The target was a PadR family transcriptional regulator from a Gemmatimonadota bacterium, possibly a single domain of the full protein.

Target sequence: MTQITALILRAISAGYQYGFDIMEACQLPSGTVYPALRRLEKAGYLASSWESTAAAQAAARPRRKIYELTTDGTTALHAAERRLAEARRLLRDLPPAPTGEA

Starting binder, an 89-residue miniprotein: GEEEEEEEEEEIEDMADDVDIEDVKKFVKDNDFSKDPKKSAKAFAKYLENFFGSERIGKKAARYFLKQWAQLGDKSAEKAVDAMEEMME

Computed backbone of the complex, before any changes:
Amino acid sequence: MTQITALILRAISAGYQYGFDIMEACQLPSGTVYPALRRLEKAGYLASSWESTAAAQAAARPRRKIYELTTDGTTALHAAERRLAEARRLLRDLPPAPTGEA
Amino acid sequence: GEEEEEEEEEEIEDMADDVDIEDVKKFVKDNDFSKDPKKSAKAFAKYLENFFGSERIGKKAARYFLKQWAQLGDKSAEKAVDAMEEMME
């Protein structure tokens, strides 16, 4: 799983469920986000559905596609988060470089 | 500039699969472009602005969809493309 993919899953977990909102939350362009959403859905990490007609009508726009994590997506996100936490711990806990002092 | 315009068209193409196209088609049917093409073009651009979050991208998306349907022979879309191009100047 790439860092970009993990960031997208994290944004969706945080409640950013529309492609445009995910782009803004992740600070990533459409040419990165939308292909990643397609891949993640195809791999079974995301499921998509359409926004309700009532919500779209109230906002005077077409219905948007809504993304949600699947169980596999949640598991993959947690694994990515564990790897990040471990990397931070390893970087913080590096031993000091040997000194030349007597 | 030309690079900025190309990036915006690519953005619309990337996002198009996340738009419910049947809602867009229904909006166009409900807003008869043959009666008042300029008013209908403005309303359609606003409708898509609400989806894309940008007035400029909303106008370009409206042109994108109308051009697609005009190429398929929709005569109302042909008139609406002219009105949309005029509004975008």
């Amino acid at each position: 799983m790439t860092q970009i993919t993990a960031l997208i899953l994290r944004a969706i977990s945080a409640g950013y469920q529309y492609g445009f909102d995910i782009m803004e939350a992740c600070q990533l362009p459409s040419g990165t986000v939308y292909p990643a959403l397609r891949r993640l859905e195809k791999a079974g990490y995301l499921a998509s559905s359409w926004e309700s007609t009532a919500a779209a009508q109230a906002a005077a726009r077409p219905r948007r596609k809504i993304y949600e994590l699947t169980t596999d997506g949640t598991t993959a996100l947690h694994a990515a988060e564990r790897r990040l936490a471990e990397a931070r711990r390893l970087l913080r806990d590096l031993p000091p470089a040997p000194t030349g002092e007597a | 500039g030309e690079e900025e315009e190309e990036e915006e068209e690519e953005e619309i193409e990337d996002m198009a699969d996340d738009v419910d196209i049947e809602d867009v088609k229904k909006f166009v049917k409900d807003n008869d472009f043959s009666k008042d093409p300029k008013k209908s073009a403005k309303a359609f651009a606003k409708y898509l602005e609400n989806f894309f979050g940008s007035e400029r991208i909303g106008k370009k998306a409206a042109r994108y969809f109308l051009k697609q349907w005009a190429q398929l022979g929709d005569k109302s879309a042909e008139k609406a493309v002219d009105a949309m191009e005029e509004m975008m100047e």

The site on the target combined a helical surface (Phe20, Ser30, Gly31, Tyr34, Pro35, Arg38), strand residues (Trp50, Lys65, Tyr67) and a basic loop running from Ala60 to Arg64. The binder met it with its first three helices and the loop after helix 1. Every structure and effect reported here came from computational prediction, and none was measured. Each round was compared with the baseline, the best design up to that point. All substitutions were in the binder.

## Round 1

Isoleucine was put in place of Glu11, glutamate in place of Asp14 and arginine in place of Tyr47. In helix 1, Glu11 had grazed target Met23 and Ser30, while Asp14 hydrogen-bonded to target Ser30 and Gly31. Tyr47, in helix 3, lay against target Ala60, Arg61 and Pro62. The calculation strongly disfavored the variant and found no reliable pose. An arginine facing the basic loop may have been repelled.

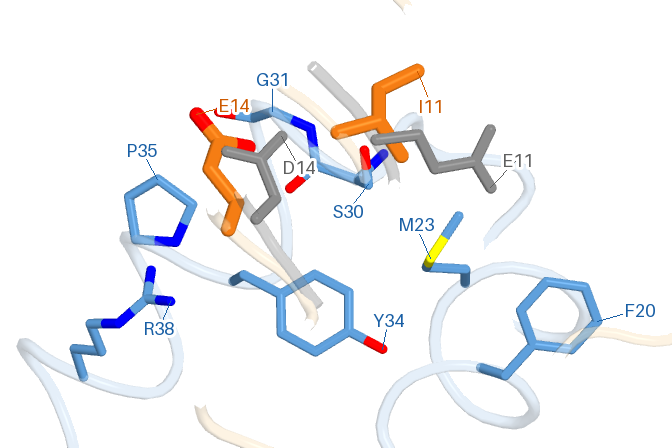
Glutamate in place of Asp14 and isoleucine in place of Glu11 near target Ser30 and Tyr34, with old side chains gray, new ones orange and target residues blue. Dashes in these pictures mark polar contacts in a single prediction; only those that persist from model to model count as bonds in the text.

## Round 2

Isoleucine went in place of the hydrogen-bonding Asp14, and glutamine in place of both Tyr47 and Leu48, which had rested on target Pro62. Binding was predicted to weaken greatly, and the placement became uncertain. Two polar amides probably made a poor cover for the proline ring.

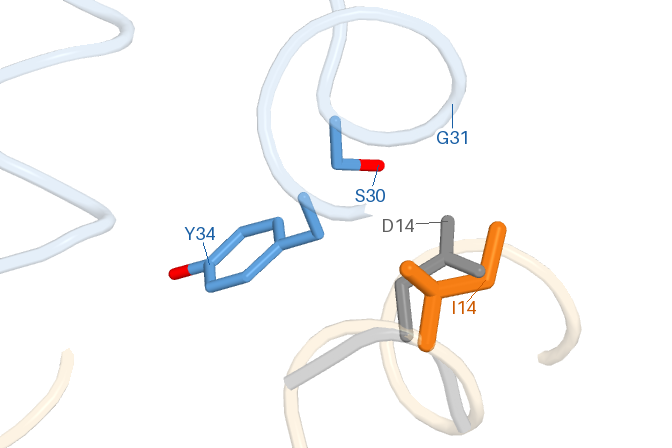
Isoleucine in place of Asp14, with target Ser30, Gly31 and Tyr34.

## Round 3

This variant had lysine in place of the peripheral Glu11, glutamate in place of Asp17 and isoleucine in place of Val19. Asp17 had bound target Arg38 through its charge and target Lys65 through its backbone, and Val19 had touched target Pro62. The set was predicted to be harmless but no better, so it was not kept. Contacts were unchanged, as might be expected when positions 17 and 19 retained their chemistry.

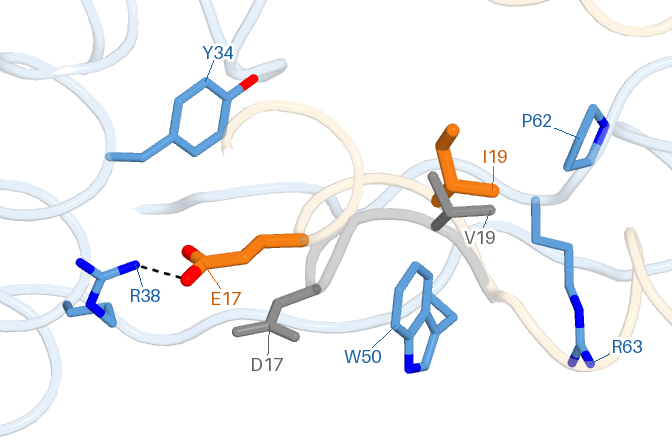
Glutamate in place of Asp17 and isoleucine in place of Val19, with target Arg38 and Pro62.

## Round 4

Isoleucine was tried in place of Asp20, glutamate in place of Asp23 and phenylalanine in place of Leu48. Both aspartates, in the loop and helix 2 respectively, had formed salt bridges with target Arg63, and Leu48 had met target Pro62. The design ranked far lower, with no dependable pose. Removing one acid and lengthening the other may have disrupted the hold on the arginine.

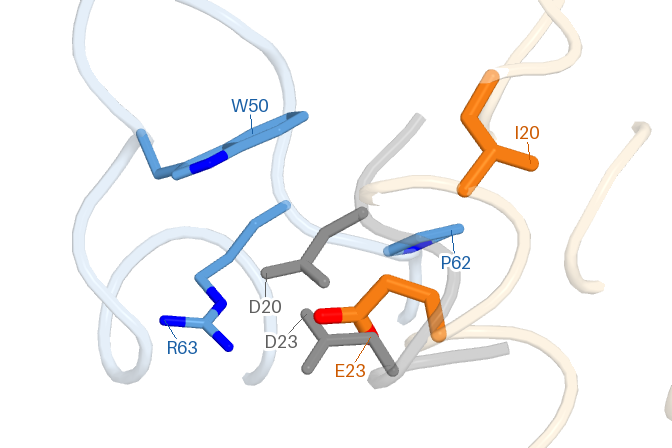
Isoleucine in place of Asp20 and glutamate in place of Asp23, overlaid on the earlier pose with target Trp50, Pro62 and Arg63.

## Round 5

Lysine went in place of Glu11 and tyrosine in place of Asp14, both near target Ser30, and serine in place of Asp20, which had touched target Trp50 and Arg63. The combination was predicted to improve binding and became the baseline.

Lys11 now rested on target Ser30, and Tyr14 spread across target Ser30, Gly31, Tyr34 and Pro35. Ser20 hydrogen-bonded to target Arg63, which gained a salt bridge from binder Glu22. A broad ring plausibly suited the shallow glycine and proline surface, although its contribution was not isolated.

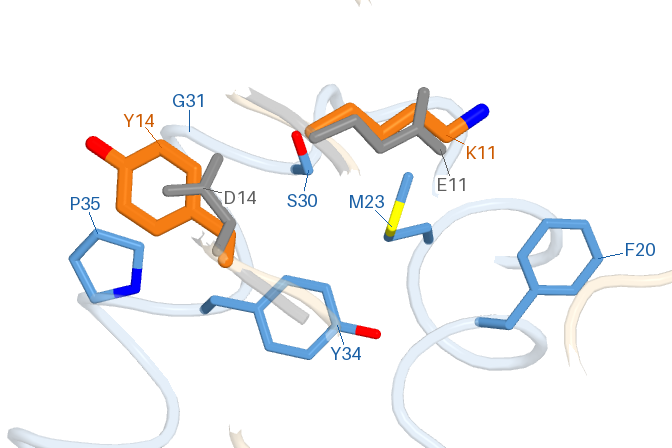
Tyrosine in place of Asp14 and lysine in place of Glu11, with target Ser30, Gly31, Tyr34 and Pro35.

## Round 6

Leucine was introduced in place of both Tyr14 and Met15, and glutamate in place of Phe51. Tyr14 had covered the helical surface, Met15 target Phe20 and Tyr34, and Phe51 target Arg61, Pro62 and Arg64. The changes were predicted to be very harmful. Each leucine reached only target Tyr34, and Glu51 lost target Arg61, suggesting that reduced packing was responsible.

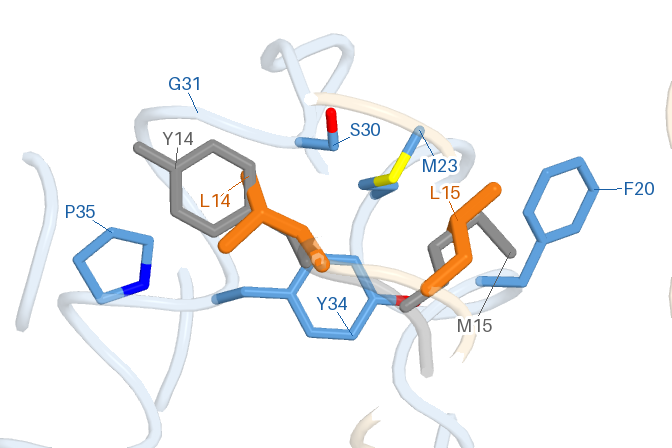
Leucine in place of Tyr14 and Met15, with target Phe20, Ser30 and Tyr34.

## Round 7

The substitutions were lysine in place of Tyr14 on the helical surface, asparagine in place of Asp18 and glutamate in place of Asp23 beside target Arg63. Asp18 had touched target Tyr34 and hydrogen-bonded to target Lys65 and Tyr67. The variant ranked much lower and could not be placed reliably. Adding a positive charge while removing a negative one was probably unsuitable at this basic site.

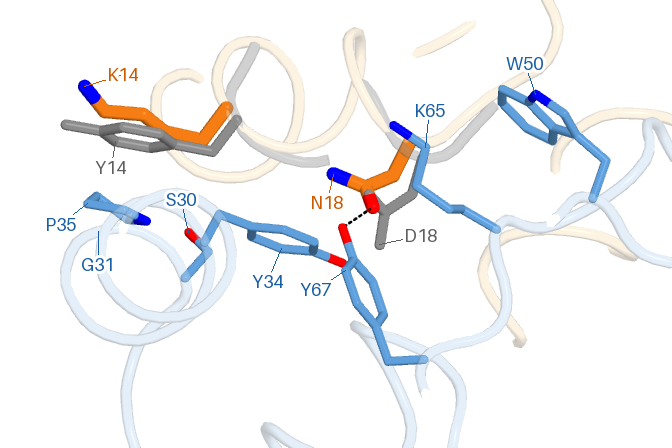
Asparagine in place of Asp18 and lysine in place of Tyr14, with target Tyr34, Lys65 and Tyr67.

## Round 8

Tryptophan went in place of Met15, which had contacted target Phe20 and Tyr34. Along the target loop, isoleucine went in place of Tyr47 and aspartate in place of Asn50, a hydrogen-bond partner of the target Ala59 and Ala60 backbone. The calculation heavily disfavored the set, leaving the pose unresolved. Tryptophan may have been too bulky, and aspartate cannot donate hydrogen bonds as asparagine does.

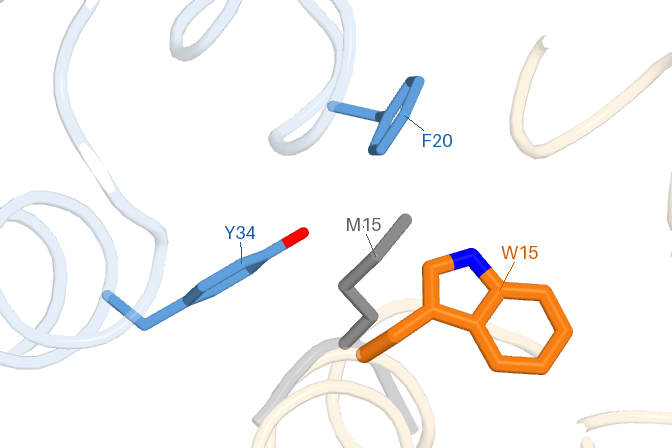
Tryptophan in place of Met15, with target Phe20 and Tyr34.

## Round 9

Histidine was put in place of Asp17, lysine in place of Glu22 and arginine in place of Phe52. The old residues had, respectively, bonded to target Lys65 through the backbone, paired with target Arg63 and brushed target Phe20. Binding was predicted to be severely impaired.

His17 kept the backbone bond, and Arg52 formed salt bridges with target Asp21 and Glu24. However, Lys22 hardly reached target Arg63, binder Met15 lost target Tyr34, and binder Asp18 lost its bond to target Tyr67. The new ion pairs apparently could not compensate.

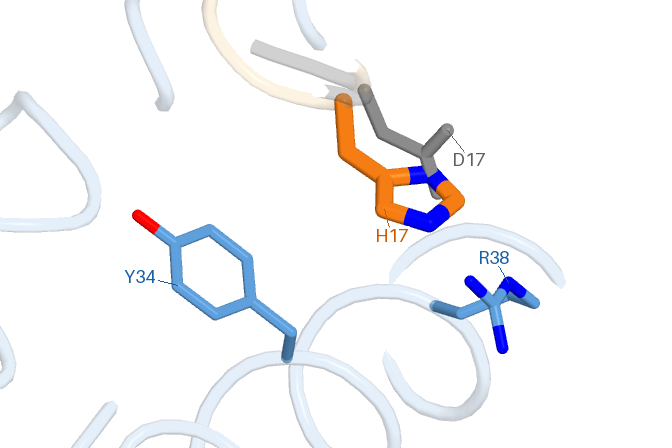
Histidine in place of Asp17, with target Tyr34 and Arg38.

## Round 10

Threonine went in place of Asp18, the partner of target Lys65 and Tyr67, and asparagine in place of both Glu22 and Asp23, the acids on target Arg63. The design ranked far lower and had no trustworthy pose. Neutralizing these acids together probably removed much of the attraction to the basic site.

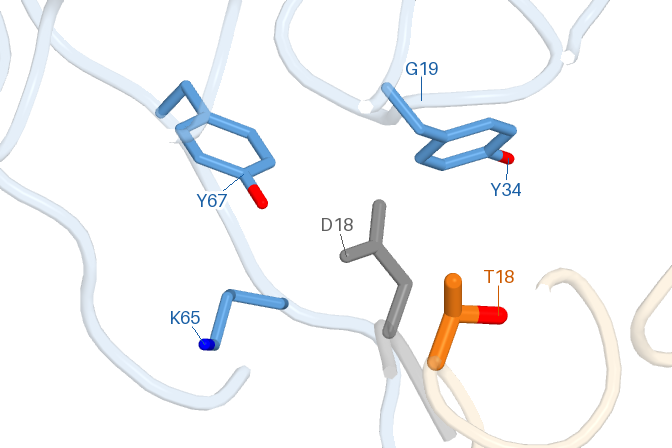
Threonine in place of Asp18, with target Tyr34, Lys65 and Tyr67.

## Round 11

This round placed phenylalanine in place of Tyr14 near target Tyr34, asparagine in place of Asp23 at target Arg63, and histidine in place of Tyr47 at target Pro62. A large weakening of binding was predicted, with no settled placement. Each change was chemically modest, but the lost charge and smaller rings may have added up.

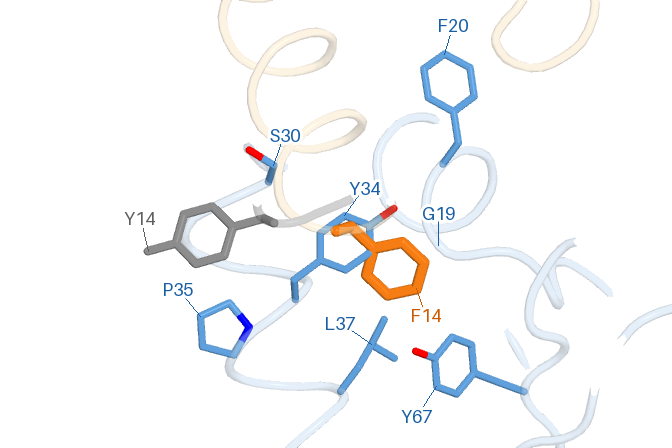
Phenylalanine in place of Tyr14, overlaid on the earlier pose with target Ser30, Tyr34 and Pro35.

## Round 12

Glutamate was tried in place of Asp18, which had bonded to target Tyr67, and isoleucine in place of both Ser20 and Tyr47, which had contacted the target loop. The set was predicted to be highly harmful, and no reliable complex emerged. As in round 4, a branched, nonpolar side chain at position 20 may have fitted poorly beside target Arg63.

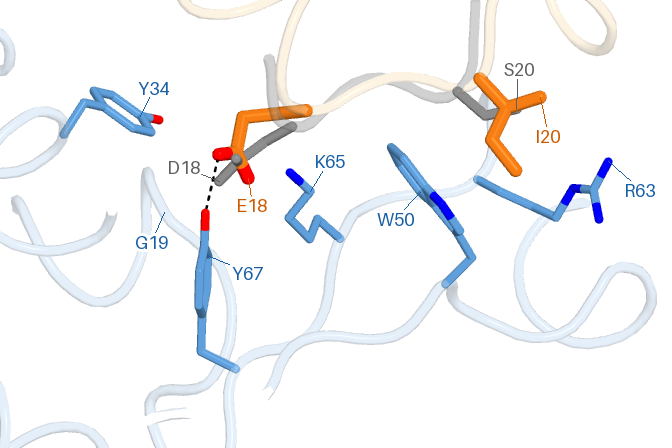
Glutamate in place of Asp18 and isoleucine in place of Ser20, with target Trp50, Arg63 and Tyr67.

## Round 13

Lysine went in place of both Tyr14, on the helical surface, and Asn50, beside target Arg61. Asparagine went in place of Val19, which had touched target Pro62. The calculation strongly disfavored this variant, whose pose was uncertain. Extra positive charge and poorer nonpolar packing were both plausible causes.

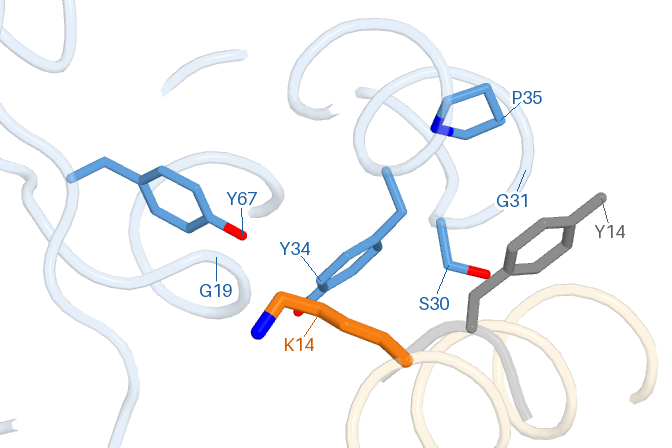
Lysine in place of Tyr14, overlaid on the earlier pose with target Ser30, Tyr34 and Pro35.

## Round 14

The variant carried glutamate in place of Tyr14, which had covered the helical surface, with valine in place of Glu22 and serine in place of Asp23, the partners of target Arg63. It ranked lower. Glu14 touched target Pro35 and made a backbone hydrogen bond to target Arg38. Both salt bridges to target Arg63 vanished, but Ser23 still bonded to that residue's backbone, which perhaps limited the damage.

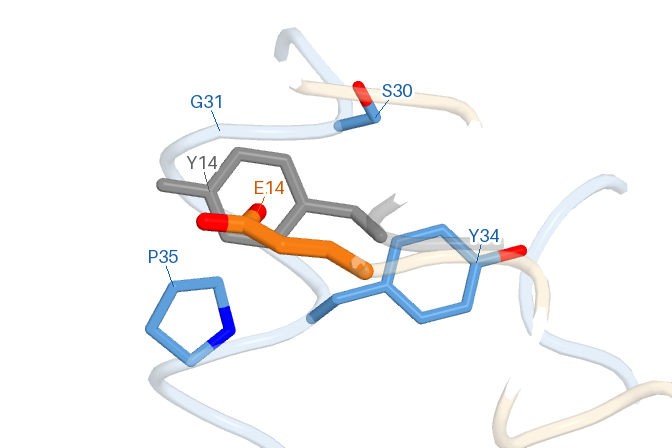
Glutamate in place of Tyr14, with target Ser30, Gly31, Tyr34 and Pro35.

## Round 15

Glutamate went in place of both Tyr14, near target Tyr34, and Asp23, on target Pro62 and Arg63. Tyrosine went in place of Phe51, which had also lain along that loop. Binding was predicted to weaken sharply.

Glu14 made only a backbone bond to target Arg38. Glu23 kept the salt bridge but left target Pro62, and Tyr51 lost target Arg61. Binder Asp18 and Ser20 also lost their backbone bonds to target Lys65 and Arg63, suggesting that the chains had slipped out of register.

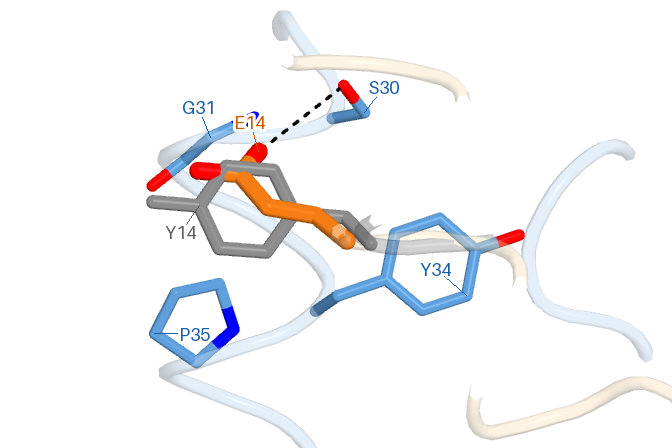
Glutamate in place of Tyr14, beside target Ser30, Tyr34 and Pro35.

## Round 16

Asparagine was put in place of Tyr14 and phenylalanine in place of Asp18, both previously touching target Tyr34, and tryptophan in place of Phe51 on the target loop. The design ranked about level with the baseline and was not adopted.

Asn14 made only a backbone bond to target Arg38. Phe18, however, nestled among target Tyr34, Leu37, Arg38 and Tyr67, and Trp51 additionally reached target Phe20. New aromatic packing may have offset the loss of the tyrosine and of the Asp18 hydrogen bonds.

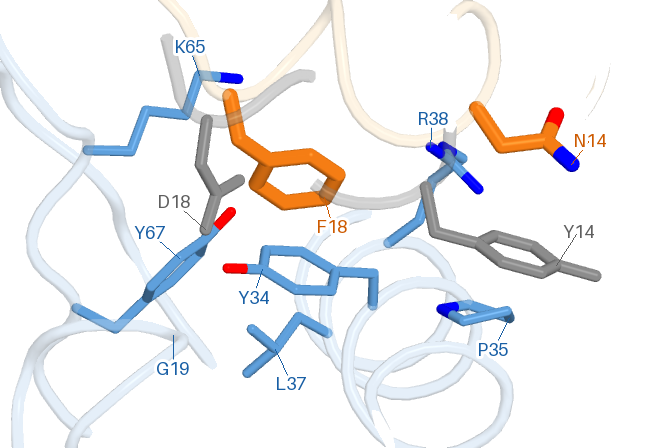
Phenylalanine in place of Asp18 and asparagine in place of Tyr14, with target Tyr34, Leu37, Arg38 and Tyr67.

## Round 17

Serine went in place of Lys11 at target Ser30, leucine in place of Met15 at target Phe20 and Tyr34, and isoleucine in place of Asp18 at target Tyr34, Lys65 and Tyr67. The changes were predicted to impair binding greatly. Ser11 made a backbone bond to target Ser30, but Leu15 had no stable contact and Ile18 lost target Tyr67. Leucine seemed to lack the reach of methionine, as in round 6.

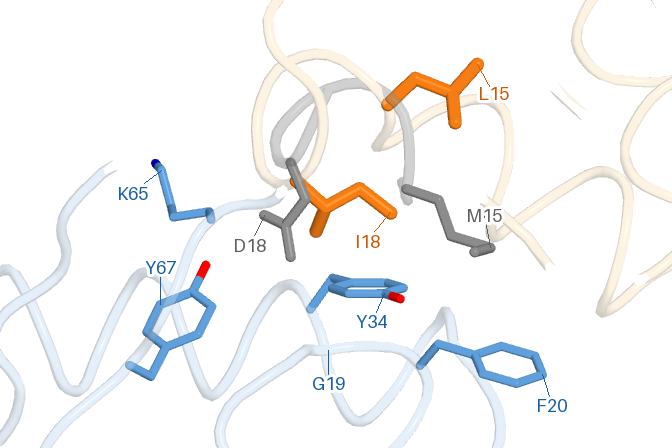
Isoleucine in place of Asp18 and leucine in place of Met15, with target Phe20, Tyr34 and Tyr67.

## Round 18

Arginine was tried in place of Lys11, leucine in place of Asp17 and glutamate in place of Ser20, whose partners had included target Ser30, Lys65 and Arg63, respectively. The set was predicted to be neutral, and the baseline stood. Those contacts largely persisted, although the Ser20 side-chain bond and the binder Glu22 salt bridge were lost. Positions 17 and 20 probably tolerated the changes because their backbone bonds survived.

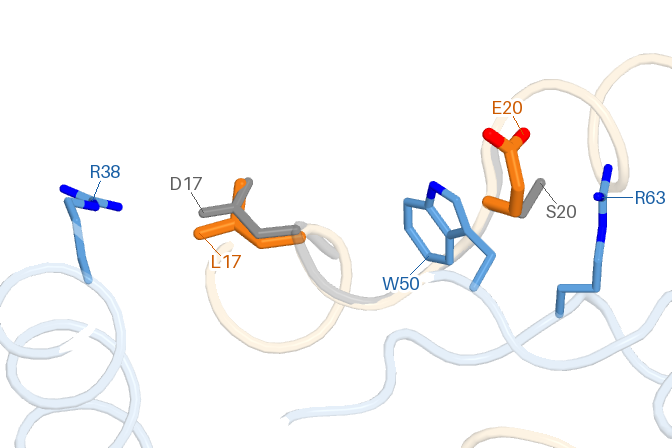
Glutamate in place of Ser20 and leucine in place of Asp17, with target Arg38, Trp50 and Arg63.

## Round 19

Leucine went in place of Glu8 in helix 1, aspartate in place of Ile21 in helix 2, and lysine in place of Gln68 in helix 4. None had made steady contact with the target. The calculation favored the variant, which became the baseline.

The new residues also stayed clear of the target. Binder Asp17 gained packing against target Tyr34, while binder Asp18 and Asn50 lost some packing. These shifts did not explain the gain, which may have arisen indirectly through the binder's fold.

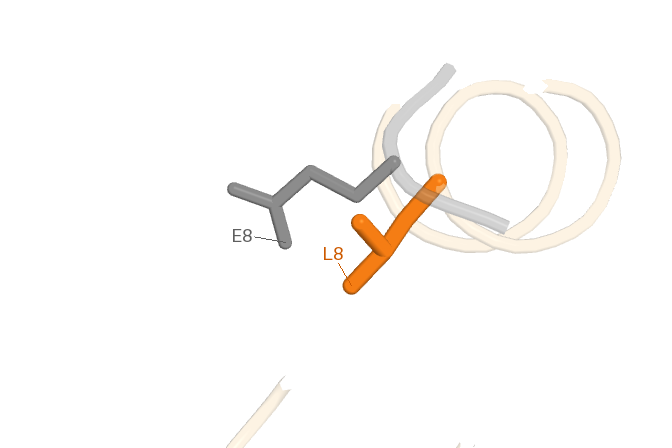
Leucine in place of Glu8, with no target residue close enough to be drawn.

## Final design and preferences of the target

The best design combined the substitutions of rounds 5 and 19. It ranked far higher than the starting binder, and its interface was predicted with confidence.

Final sequence: GEEEEEELEEKIEYMADDVSDEDVKKFVKDNDFSKDPKKSAKAFAKYLENFFGSERIGKKAARYFLKKWAQLGDKSAEKAVDAMEEMME

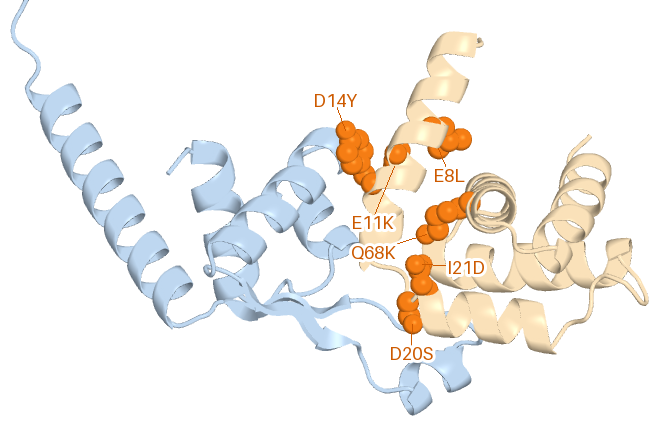
The final complex, with the target pale blue, the binder pale orange and side chains that differ from the start as orange spheres.

Because substitutions always came in groups, preferences at single positions remained inferences. On the target's helical surface, the predictions favored broad packing, supplied by binder Tyr14 over target Ser30 to Pro35 and binder Met15 against target Phe20 and Tyr34. At position 18 they favored the hydrogen-bonding aspartate. Phenylalanine there, together with Asn14 and Trp51, offered a comparable alternative.

At the target loop, they favored surrounding Pro62 with the binder's nonpolar and aromatic Val19, Val24, Tyr47, Leu48 and Phe51, while binder Asn50 bonded to the loop backbone. Target Arg63 was best met by binder Asp23, supported by Glu22. Every variant that replaced Met15, Asp23 or Tyr47 ranked lower. Binder positions 17 and 20 bonded through their backbones and were more permissive, with serine, aspartate or glutamate acceptable at 20.

The predictions argued against isoleucine at position 20, leucine at 15, positive charges facing the basic loop, loss of the acids around target Arg63, and smaller or more polar side chains around target Pro62.